The target is a bacterial protein annotated as an NADH dehydrogenase, and the binder is a 75-residue minibinder with two main helices.

Target sequence: MMGESNEERKPKKVTLIVFSGEMDRAIAAFNIAVGAASMGMETTMFFTFWGLNILKRPNARSKASGFIRKMLSAMSPRGPHRLPLSKLNMLGIGPVMMKKLMKKHSVPGVVEMLSLARQSGVRLIACTVTMELMGISKEALIDEVDSYAGVAAYLGEATHSNVNLFV

Starting binder: SDDDKDDLLKLLAKKFSAMENQYYQLFASLFASNNGGNPTVAAGATPMSPEELKKRGEEFEKSFKSFADLMKKLS

Backbone model:
């Protein structure tokens, strides 16, 4: 026992990587995060790739949608209607689609769930690399975003987490 | 030509899918390195030191940003 390290005695750290952008997984991620924070764990949700669309304002317009639509057309011989649902979120329709699904199923809105997570002590981090790729500005994201970080910075912190979940 | 432009978009789409897989593998390595991580995601992944993971993340960011710059030229 040398030095000042007491990592084993600190509260457990939980990170959730929200990658897919699918609503069912997003709801599960929020419930896990709130539960972990309620148990006194240091809890972080890192929204990256398709998952970043979850943090977009309901009225945000995707500046990258035409760009991504062209790329998806090149990948899909039958058009975007045949793509898995997670890839359809790359068309920039994720915030609109998610809001519609939440209202249709009487589930609390994504903004309400994100606000509850923050009130529970969950840190909400938006991936800056994904924002650059998809042309998403900070103004297009909800106010509940706590911070902005790249992949390397996130990984440097996540190696000290006791639990990492990928959704 | 239109054929050349279409071929370029297909190449970019394939590279994008490869980057998505690389990104997933990076997180799988993180999970394999943390004993308290999710075992189902970590199955088959190679453990890495925290320093290696951060370095791999930085390399991925550079590649991703270069690709993002190219994508902006096409928009």
């Amino acid at each position: 026992m040398m030095g000042e390290s007491n990592e084993e005695r600190k509260p457990k750290k939980v990170t959730l990587i929200v990658f897919s952008g699918e609503m069912d997984r997003a709801i599960a991620a929020f419930n896990i995060a709130v539960g972990a924070a309620s148990m006194g764990m240091e809890t972080t949700m890192f929204f990256t790739f398709w998952g970043l669309n979850i943090l977009k304002r309901p009225n945000a317009r995707s500046k990258a949608s035409g760009f991504i639509r062209k790329m998806l057309s090149a990948m899909s011989p039958r058009g975007p209607h045949r793509l898995p649902l997670s890839k359809l979120n790359m068309l920039g329709i994720g915030p609109v689609m998610m809001k519609k699904l939440m209202k249709k199923h009487s589930v609390p809105g994504v903004v309400e769930m994100l606000s509850l997570a923050r009130q529970s002590g969950v840190r909400l981090i938006a991936c800056t690399v994904t924002m650059e790729l998809m042309g998403i500005s900070k103004e297009a994201l909800i106010d509940e975003v706590d911070s902005y970080a790249g992949v390397a910075a996130y990984l440097g912190e996540a190696t000290h987490s006791n639990v990492n979940l990928f959704v | 030509s239109d054929d050349d432009k279409d071929d370029l978009l297909k190449l970019l789409a394939k590279k994008f899918s490869a980057m998505e897989n690389q990104y997933y593998q990076l997180f799988a390595s993180l999970f394999a390195s943390n004993n308290g991580g999710n075992p189902t995601v970590a199955a088959g992944a190679t453990p890495m030191s925290p320093e290696e993971l951060k370095k791999r993340g930085e390399e991925f960011e550079k590649s991703f940003k270069s690709f993002a710059d190219l994508m902006k030229k096409l928009s």

The site is a largely hydrophobic surface formed by target helices around F67, L133 and L155, together with strand residues such as I17 and F166. Every structure and every verdict on binding here is a computational prediction, with nothing measured.

Each mutant is made from the running best and compared with it. At first that is the starting binder, which cannot be placed on the target with confidence. Edits always refer to the binder, and target residues are identified as such.

## Mutant 1

Q: What does L26F/E61Y, one edit in each helix, do?

A: It is predicted to diminish binding. Both positions become aromatic, but neither version has a reliable pose, so contacts cannot explain the result. The starting binder remains the running best.

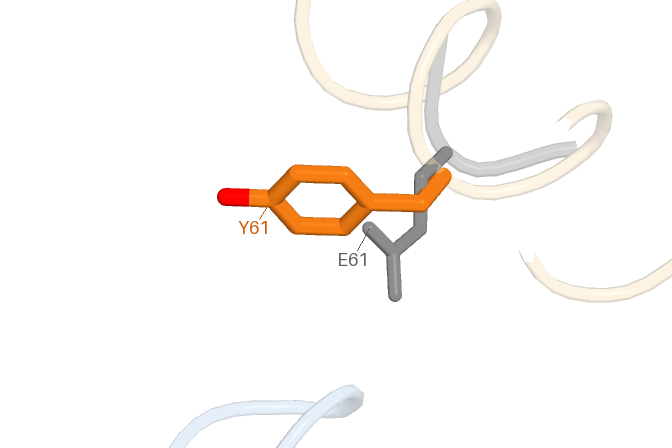
E61Y, with the old binder laid onto the new pose and no target residue near enough to draw; close-ups show old side chains in gray, new ones in orange and target residues in blue. Dashes in these pictures mark polar contacts in a single prediction; some don't hold up in repeat predictions, and the text doesn't count them.

## Mutant 2

Q: How does A13M in helix 1 fare?

A: Predicted binding is about the same. Methionine offers more hydrophobic surface than alanine, yet the binder's placement stays uncertain. The edit is not kept.

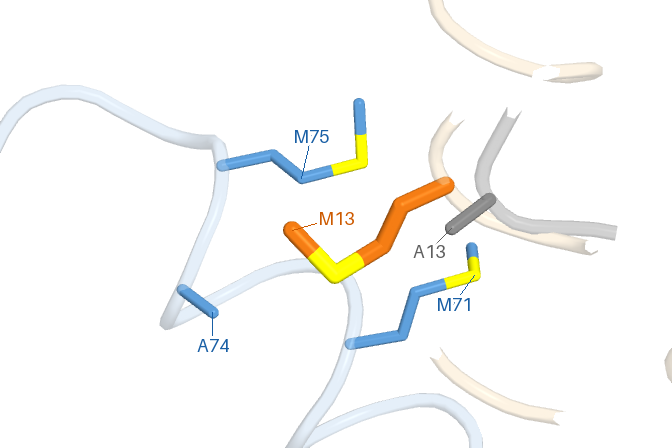
A13M with target M71, A74 and M75.

## Mutant 3

Q: What about E20N in helix 1 with K54R/E58D/D69E in helix 2?

A: The set is predicted to diminish binding and is dropped. E20N removes a charge, while the others keep their charges and alter reach. With the pose still unresolved, no cause can be assigned.

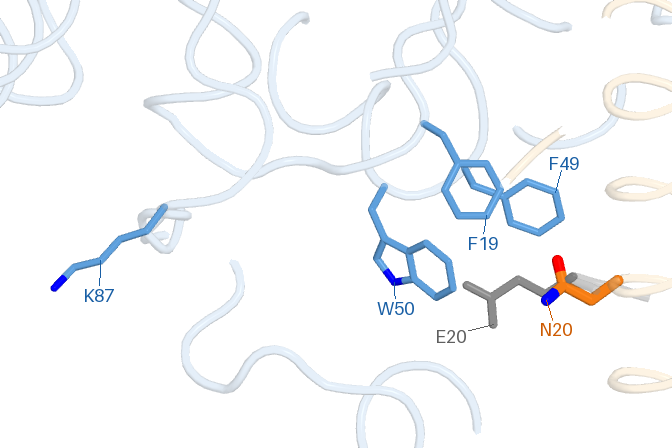
E20N with target F19, F49, W50 and K87.

## Mutant 4

Q: What follows from A13L/E20D, both in helix 1?

A: These edits are predicted to diminish binding. One enlarges a hydrophobic side chain and the other shortens an acid, but there is no dependable interface to interpret. The running best is unchanged.

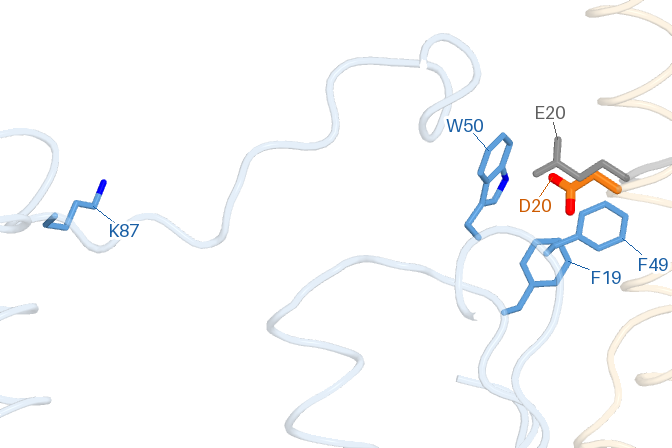
E20D with target F19, F49, W50 and K87.

## Mutant 5

Q: What does F31L in helix 1 do?

A: It is predicted to boost binding greatly, and the mutant becomes the running best. The binder now adopts a well-defined pose, with L31 against target N164. That contact seems too modest to explain the gain, so the larger, rigid phenylalanine ring may have kept the helix from settling against the target's strands.

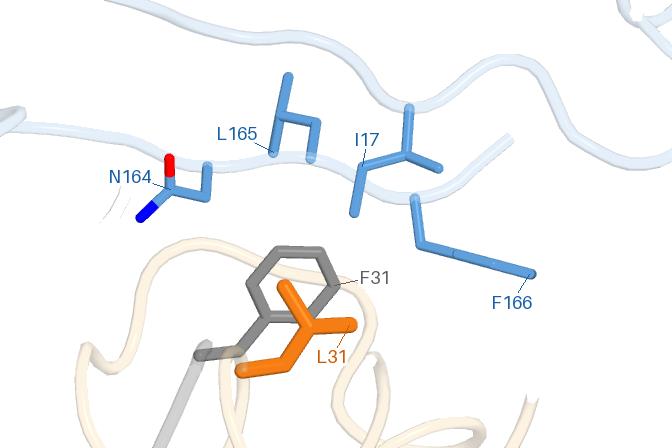
F31L with target I17, N164, L165 and F166.

## Mutant 6

Q: How does K65R in helix 2 compare?

A: The edit is predicted to boost binding and is carried forward. Lysine only grazes target E132, whereas arginine lies against it and forms a salt bridge. Its longer reach and broad charged tip probably suit this acid better. Binder F16 also gains contact with target L72.

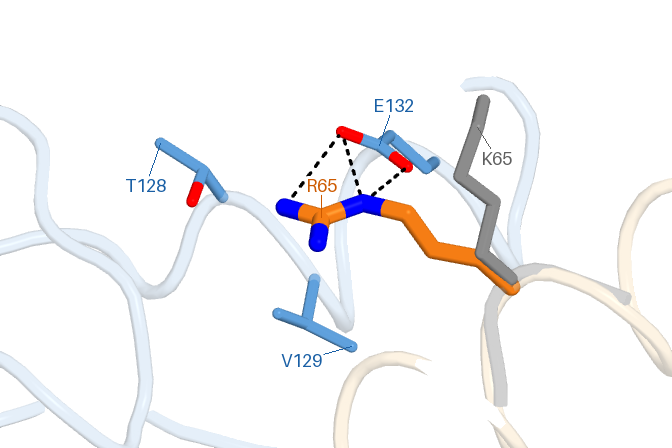
K65R with target T128, V129 and E132.

## Mutant 7

Q: What happens with K14Y in helix 1 and G57A in helix 2?

A: The pair is predicted to diminish binding sharply and is discarded. K14 rests on target M75, but tyrosine finds no lasting partner. A57 presses against target V151 and A152, which glycine only brushes.

Binder F27 gains target L155, while binder L12 loses target F67 and binder L30 loses target Y154. The added methyl may push the helices out of position, though the tyrosine could equally be responsible.

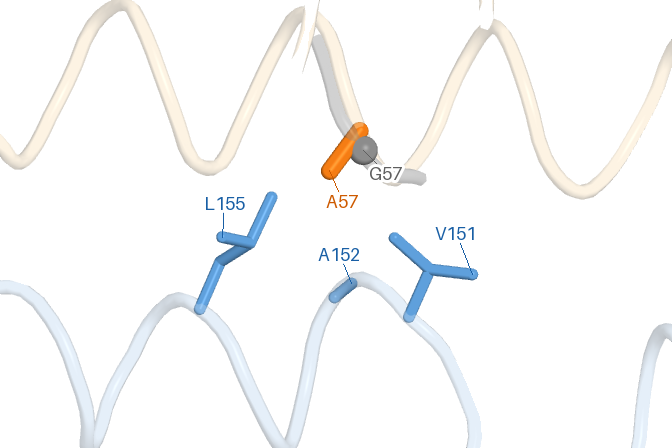
G57A with target V151, A152 and L155.

## Mutant 8

Q: And N34S in helix 1 with P50I in helix 2?

A: Together they are predicted to diminish binding greatly, so neither is kept. N34 hydrogen-bonds to target N164 and to the backbone of target S161, and the shorter serine keeps only the N164 bond. Isoleucine meets target T159 just as proline does.

Binder L12, L30 and S75 also lose contacts. The missing hydrogen bond or the loss of proline's backbone constraint could lie behind this.

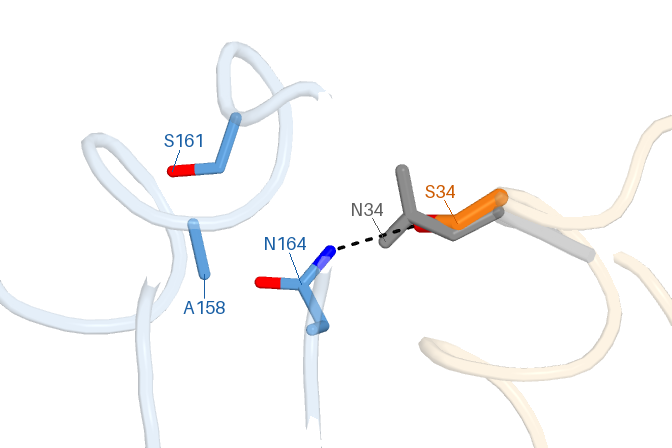
N34S with target A158, S161 and N164.

## Mutant 9

Q: What comes of L9M in helix 1 and S75Q at the binder's C-terminus?

A: This mutant is predicted to boost binding and takes over as the running best. Both original residues touch target F67. The flexible M9 keeps that contact and extends to target K70 and M71. Q75 keeps it too, adding target K63 and a hydrogen bond to the backbone of target A64. Longer side chains seem to cover this target helix more fully, although the credit cannot be divided.

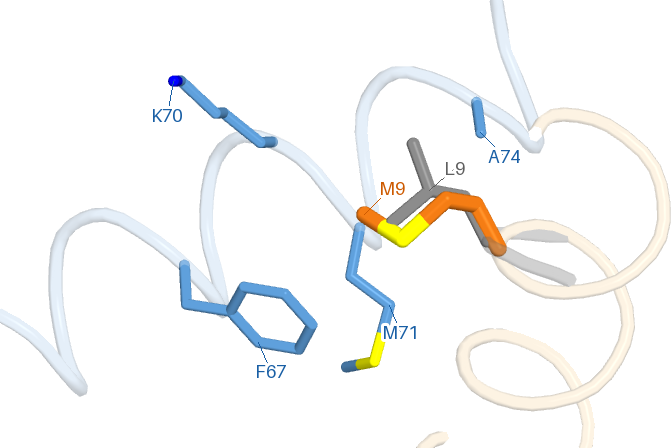
L9M with target F67, K70, M71 and A74.

## Mutant 10

Q: What does L12F in helix 1 do?

A: It is predicted to diminish binding greatly, and leucine stays. Both side chains contact target F67 and M71, so the ring gains no new partner, while binder Q75 loses target K63. The contacts hardly explain so large a drop, but the ring may be too bulky for this spot.

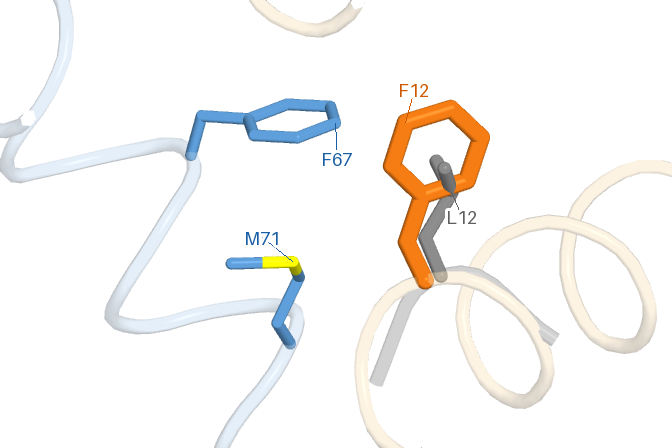
L12F with target F67 and M71.

## Mutant 11

Q: How does E61D in helix 2 fare?

A: The shorter acid is predicted to diminish binding and is not adopted. Like glutamate, it hydrogen-bonds to the backbone of target V151 and A152, at the start of a helix, where free NH groups welcome a carboxylate. It still touches target V129, G150 and V151, but no longer packs against A152, which may be the cost. Elsewhere, binder F60 gains target V151 and binder F27 loses target F19.

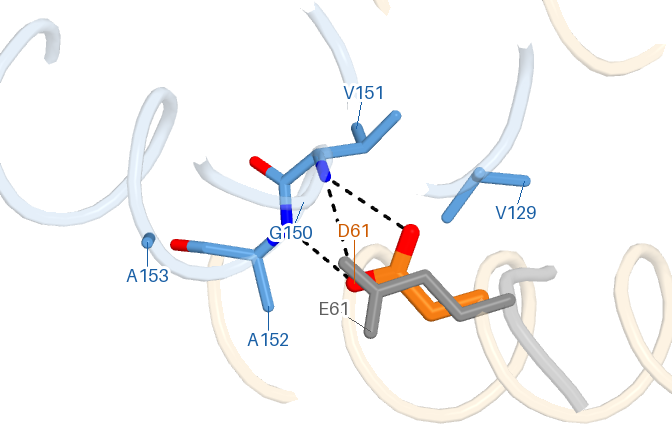
E61D with target V129, G150, V151, A152 and A153.

## Mutant 12

Q: What is the effect of K10N/E20D in helix 1?

A: The pair is predicted to diminish binding severely and is dropped. In the running best, K10 touches target A74, while E20 lies against target F49 and W50 and hydrogen-bonds to W50. With both shortened, the binder can no longer be placed reliably. Aspartate may fall short of the tryptophan, but K10N could also contribute.

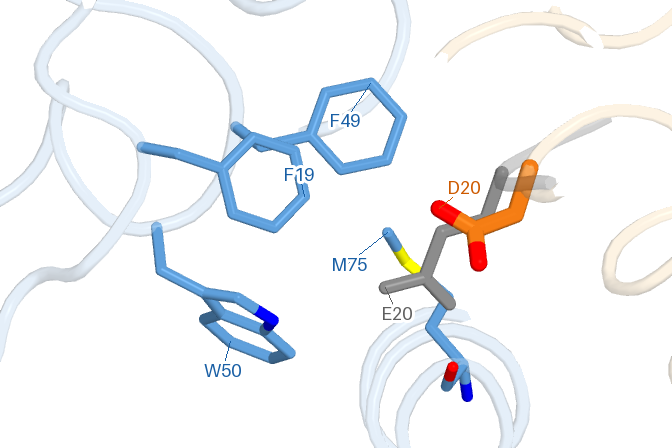
E20D with target F19, F49, W50 and M75.

## Mutant 13

Q: What about E20R/L30F in helix 1 with E61Q/L74I in helix 2?

A: This combination is predicted to diminish binding greatly, leaving the running best in place. The pose becomes uncertain. E20R reverses the charge beside target W50, and E61Q neutralizes the acid at the backbone of target V151 and A152. L30F puts a ring where leucine nestles among target Y154, L155, A158, T159 and N164. L74 only skims target F67, so the other edits are likelier causes, though none is isolated.

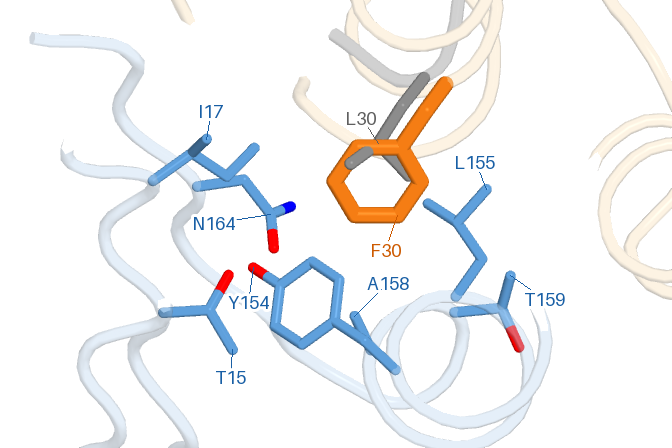
L30F with target T15, I17, Y154, L155, A158, T159 and N164.

## Mutant 14

Q: How does K5E/S17R/Y23F in helix 1 with F64I in helix 2 turn out?

A: The set is predicted to boost binding, and all of it enters the running best. F23 gives up tyrosine's hydrogen bond to target T48, but keeps target F19, T48, F49 and V151 and adds target I17 and F166. Such a hydrophobic pocket plausibly suits a ring without a hydroxyl.

R17 reaches target L72, where serine only brushes target M75. The smaller I64 retains target V129 and L133 while releasing target F49, and position 5 stays off the interface. Binder F27 shifts from target F19, T48 and Y154 toward target N164 and L165. No single edit can be given the credit.

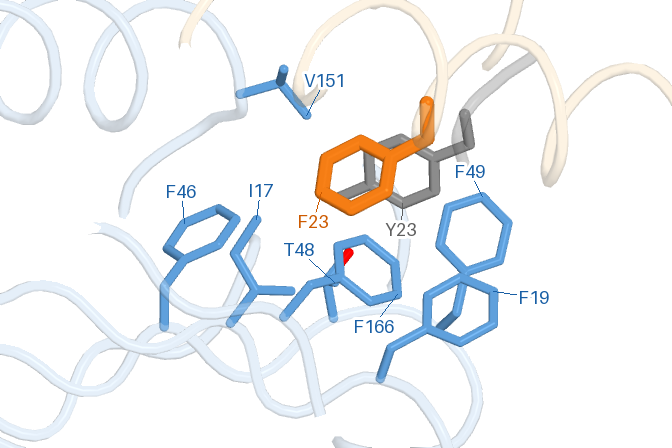
Y23F with target I17, F19, F46, T48, F49, V151 and F166.

## Mutant 15

Q: What does F60Y in helix 2 do?

A: It leaves predicted binding essentially unchanged, and phenylalanine stays. Either ring rests on target V151, so the hydroxyl seems tolerated without adding anything. Binder F23 picks up target F46, to no evident benefit.

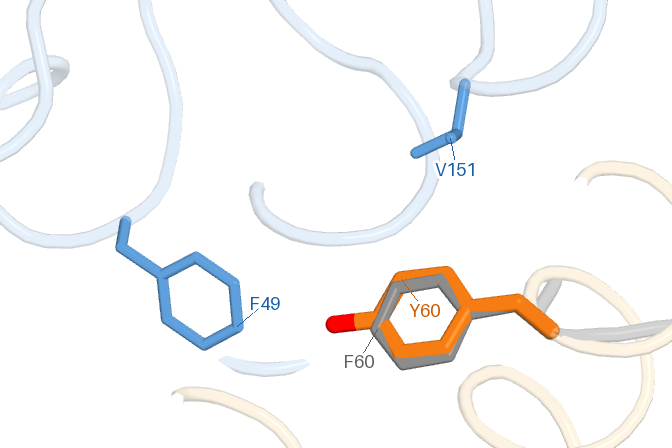
F60Y with target F49 and V151.

## Mutant 16

Q: What happens with L30E in helix 1?

A: The edit is predicted to diminish binding greatly and is rejected. Leucine sits against target Y154, A158, T159 and N164, whereas glutamate merely grazes T159. Burying a charge in this mostly nonpolar patch is probably too costly. Further along the helix, binder A13 and K14 lose contacts, and new ones from binder F16 and R17 do not appear to compensate.

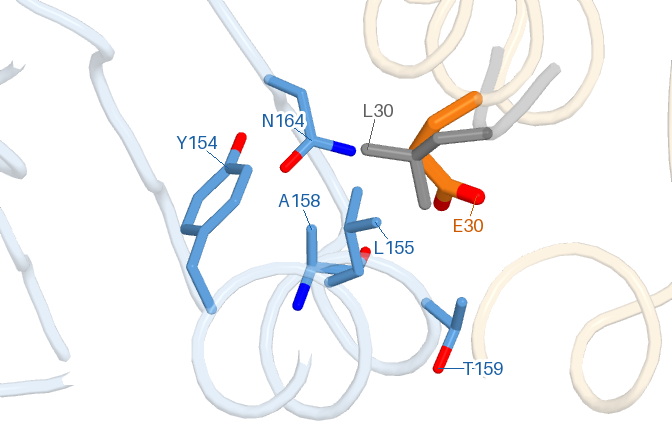
L30E with target Y154, L155, A158, T159 and N164.

## Mutant 17

Q: How does T46V in the connecting loop with D69K in helix 2 compare?

A: Predicted binding holds about level, and the edits are not carried forward. Neither position engages the target persistently, before or after, which may be why even a charge reversal matters so little.

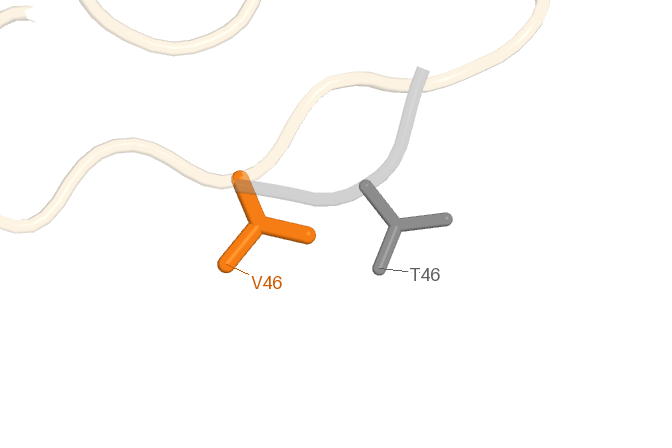
T46V, with no target residue near enough to draw.

## Mutant 18

Q: What does E61D do in the current running best?

A: This time it is predicted to leave binding about the same, and glutamate is retained. Both acids touch target V129, G150 and V151 and bond to the backbone of target V151 and A152. Unlike in mutant 11, glutamate already lacks the packing against A152, so shortening it may cost less. Binder L53 and A68 gain contacts, while binder K54 loses target A152.

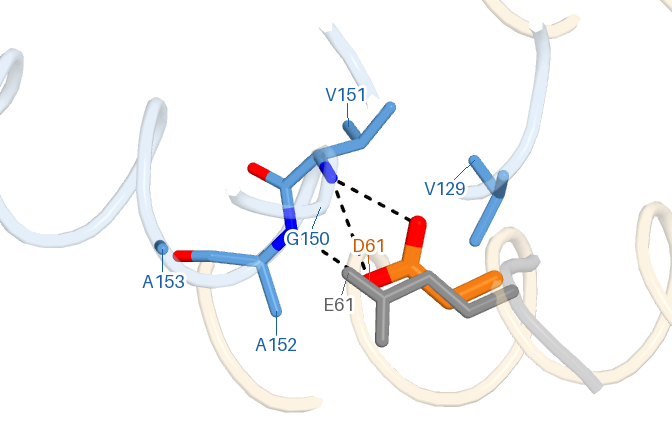
E61D with target V129, G150, V151, A152 and A153.

## What the predictions favor

The best design overall is mutant 14, which carries K5E/L9M/S17R/Y23F/F31L/F64I/K65R/S75Q. It has a confidently modelled interface and is predicted to bind far better than the starting binder.

Final binder: SDDDEDDLMKLLAKKFRAMENQFYQLFASLLASNNGGNPTVAAGATPMSPEELKKRGEEFEKSIRSFADLMKKLQ

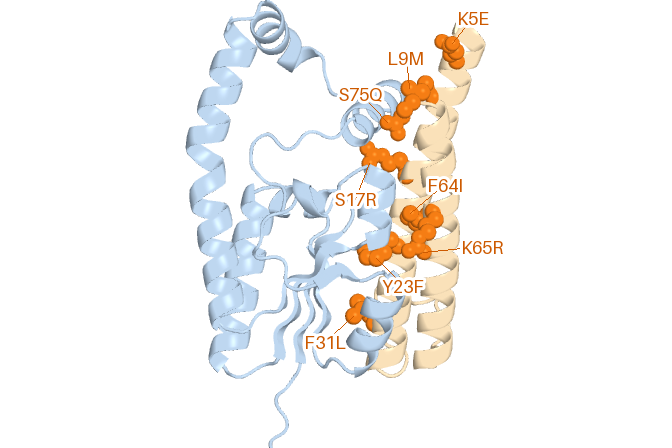
The final complex, with the target in pale blue, the binder in pale orange and side chains that differ from the start as orange spheres.

The predictions favor a broad hydrophobic face spanning both binder helices. Binder M9, L12, A13, F16 and M71 cover the target helix bearing F67, M71 and L72. Binder F23 and F27 supply aromatic rings against target I17 and F166. Binder L30 fills the patch by target Y154 and A158, and binder I64, F67 and A68 gather around target L133. Several of these positions are never edited, so their roles rest on modelled contacts alone.

Polar side chains are favored where they have a specific partner. On the binder, that means glutamate at 20 for target W50, asparagine at 34 for the backbone of target A158 and S161, an acid at 61 for the backbone of target V151 and A152, and arginine at 65 for target E132. Glutamate is the safer acid at 61, since aspartate at best matches it.

The clearest things to avoid are phenylalanine at binder positions 12 and 31 and glutamate at 30, where the predictions strongly prefer leucine. Replacing binder E20, N34 or G57 also looks risky, although that evidence comes only from mutants with several edits.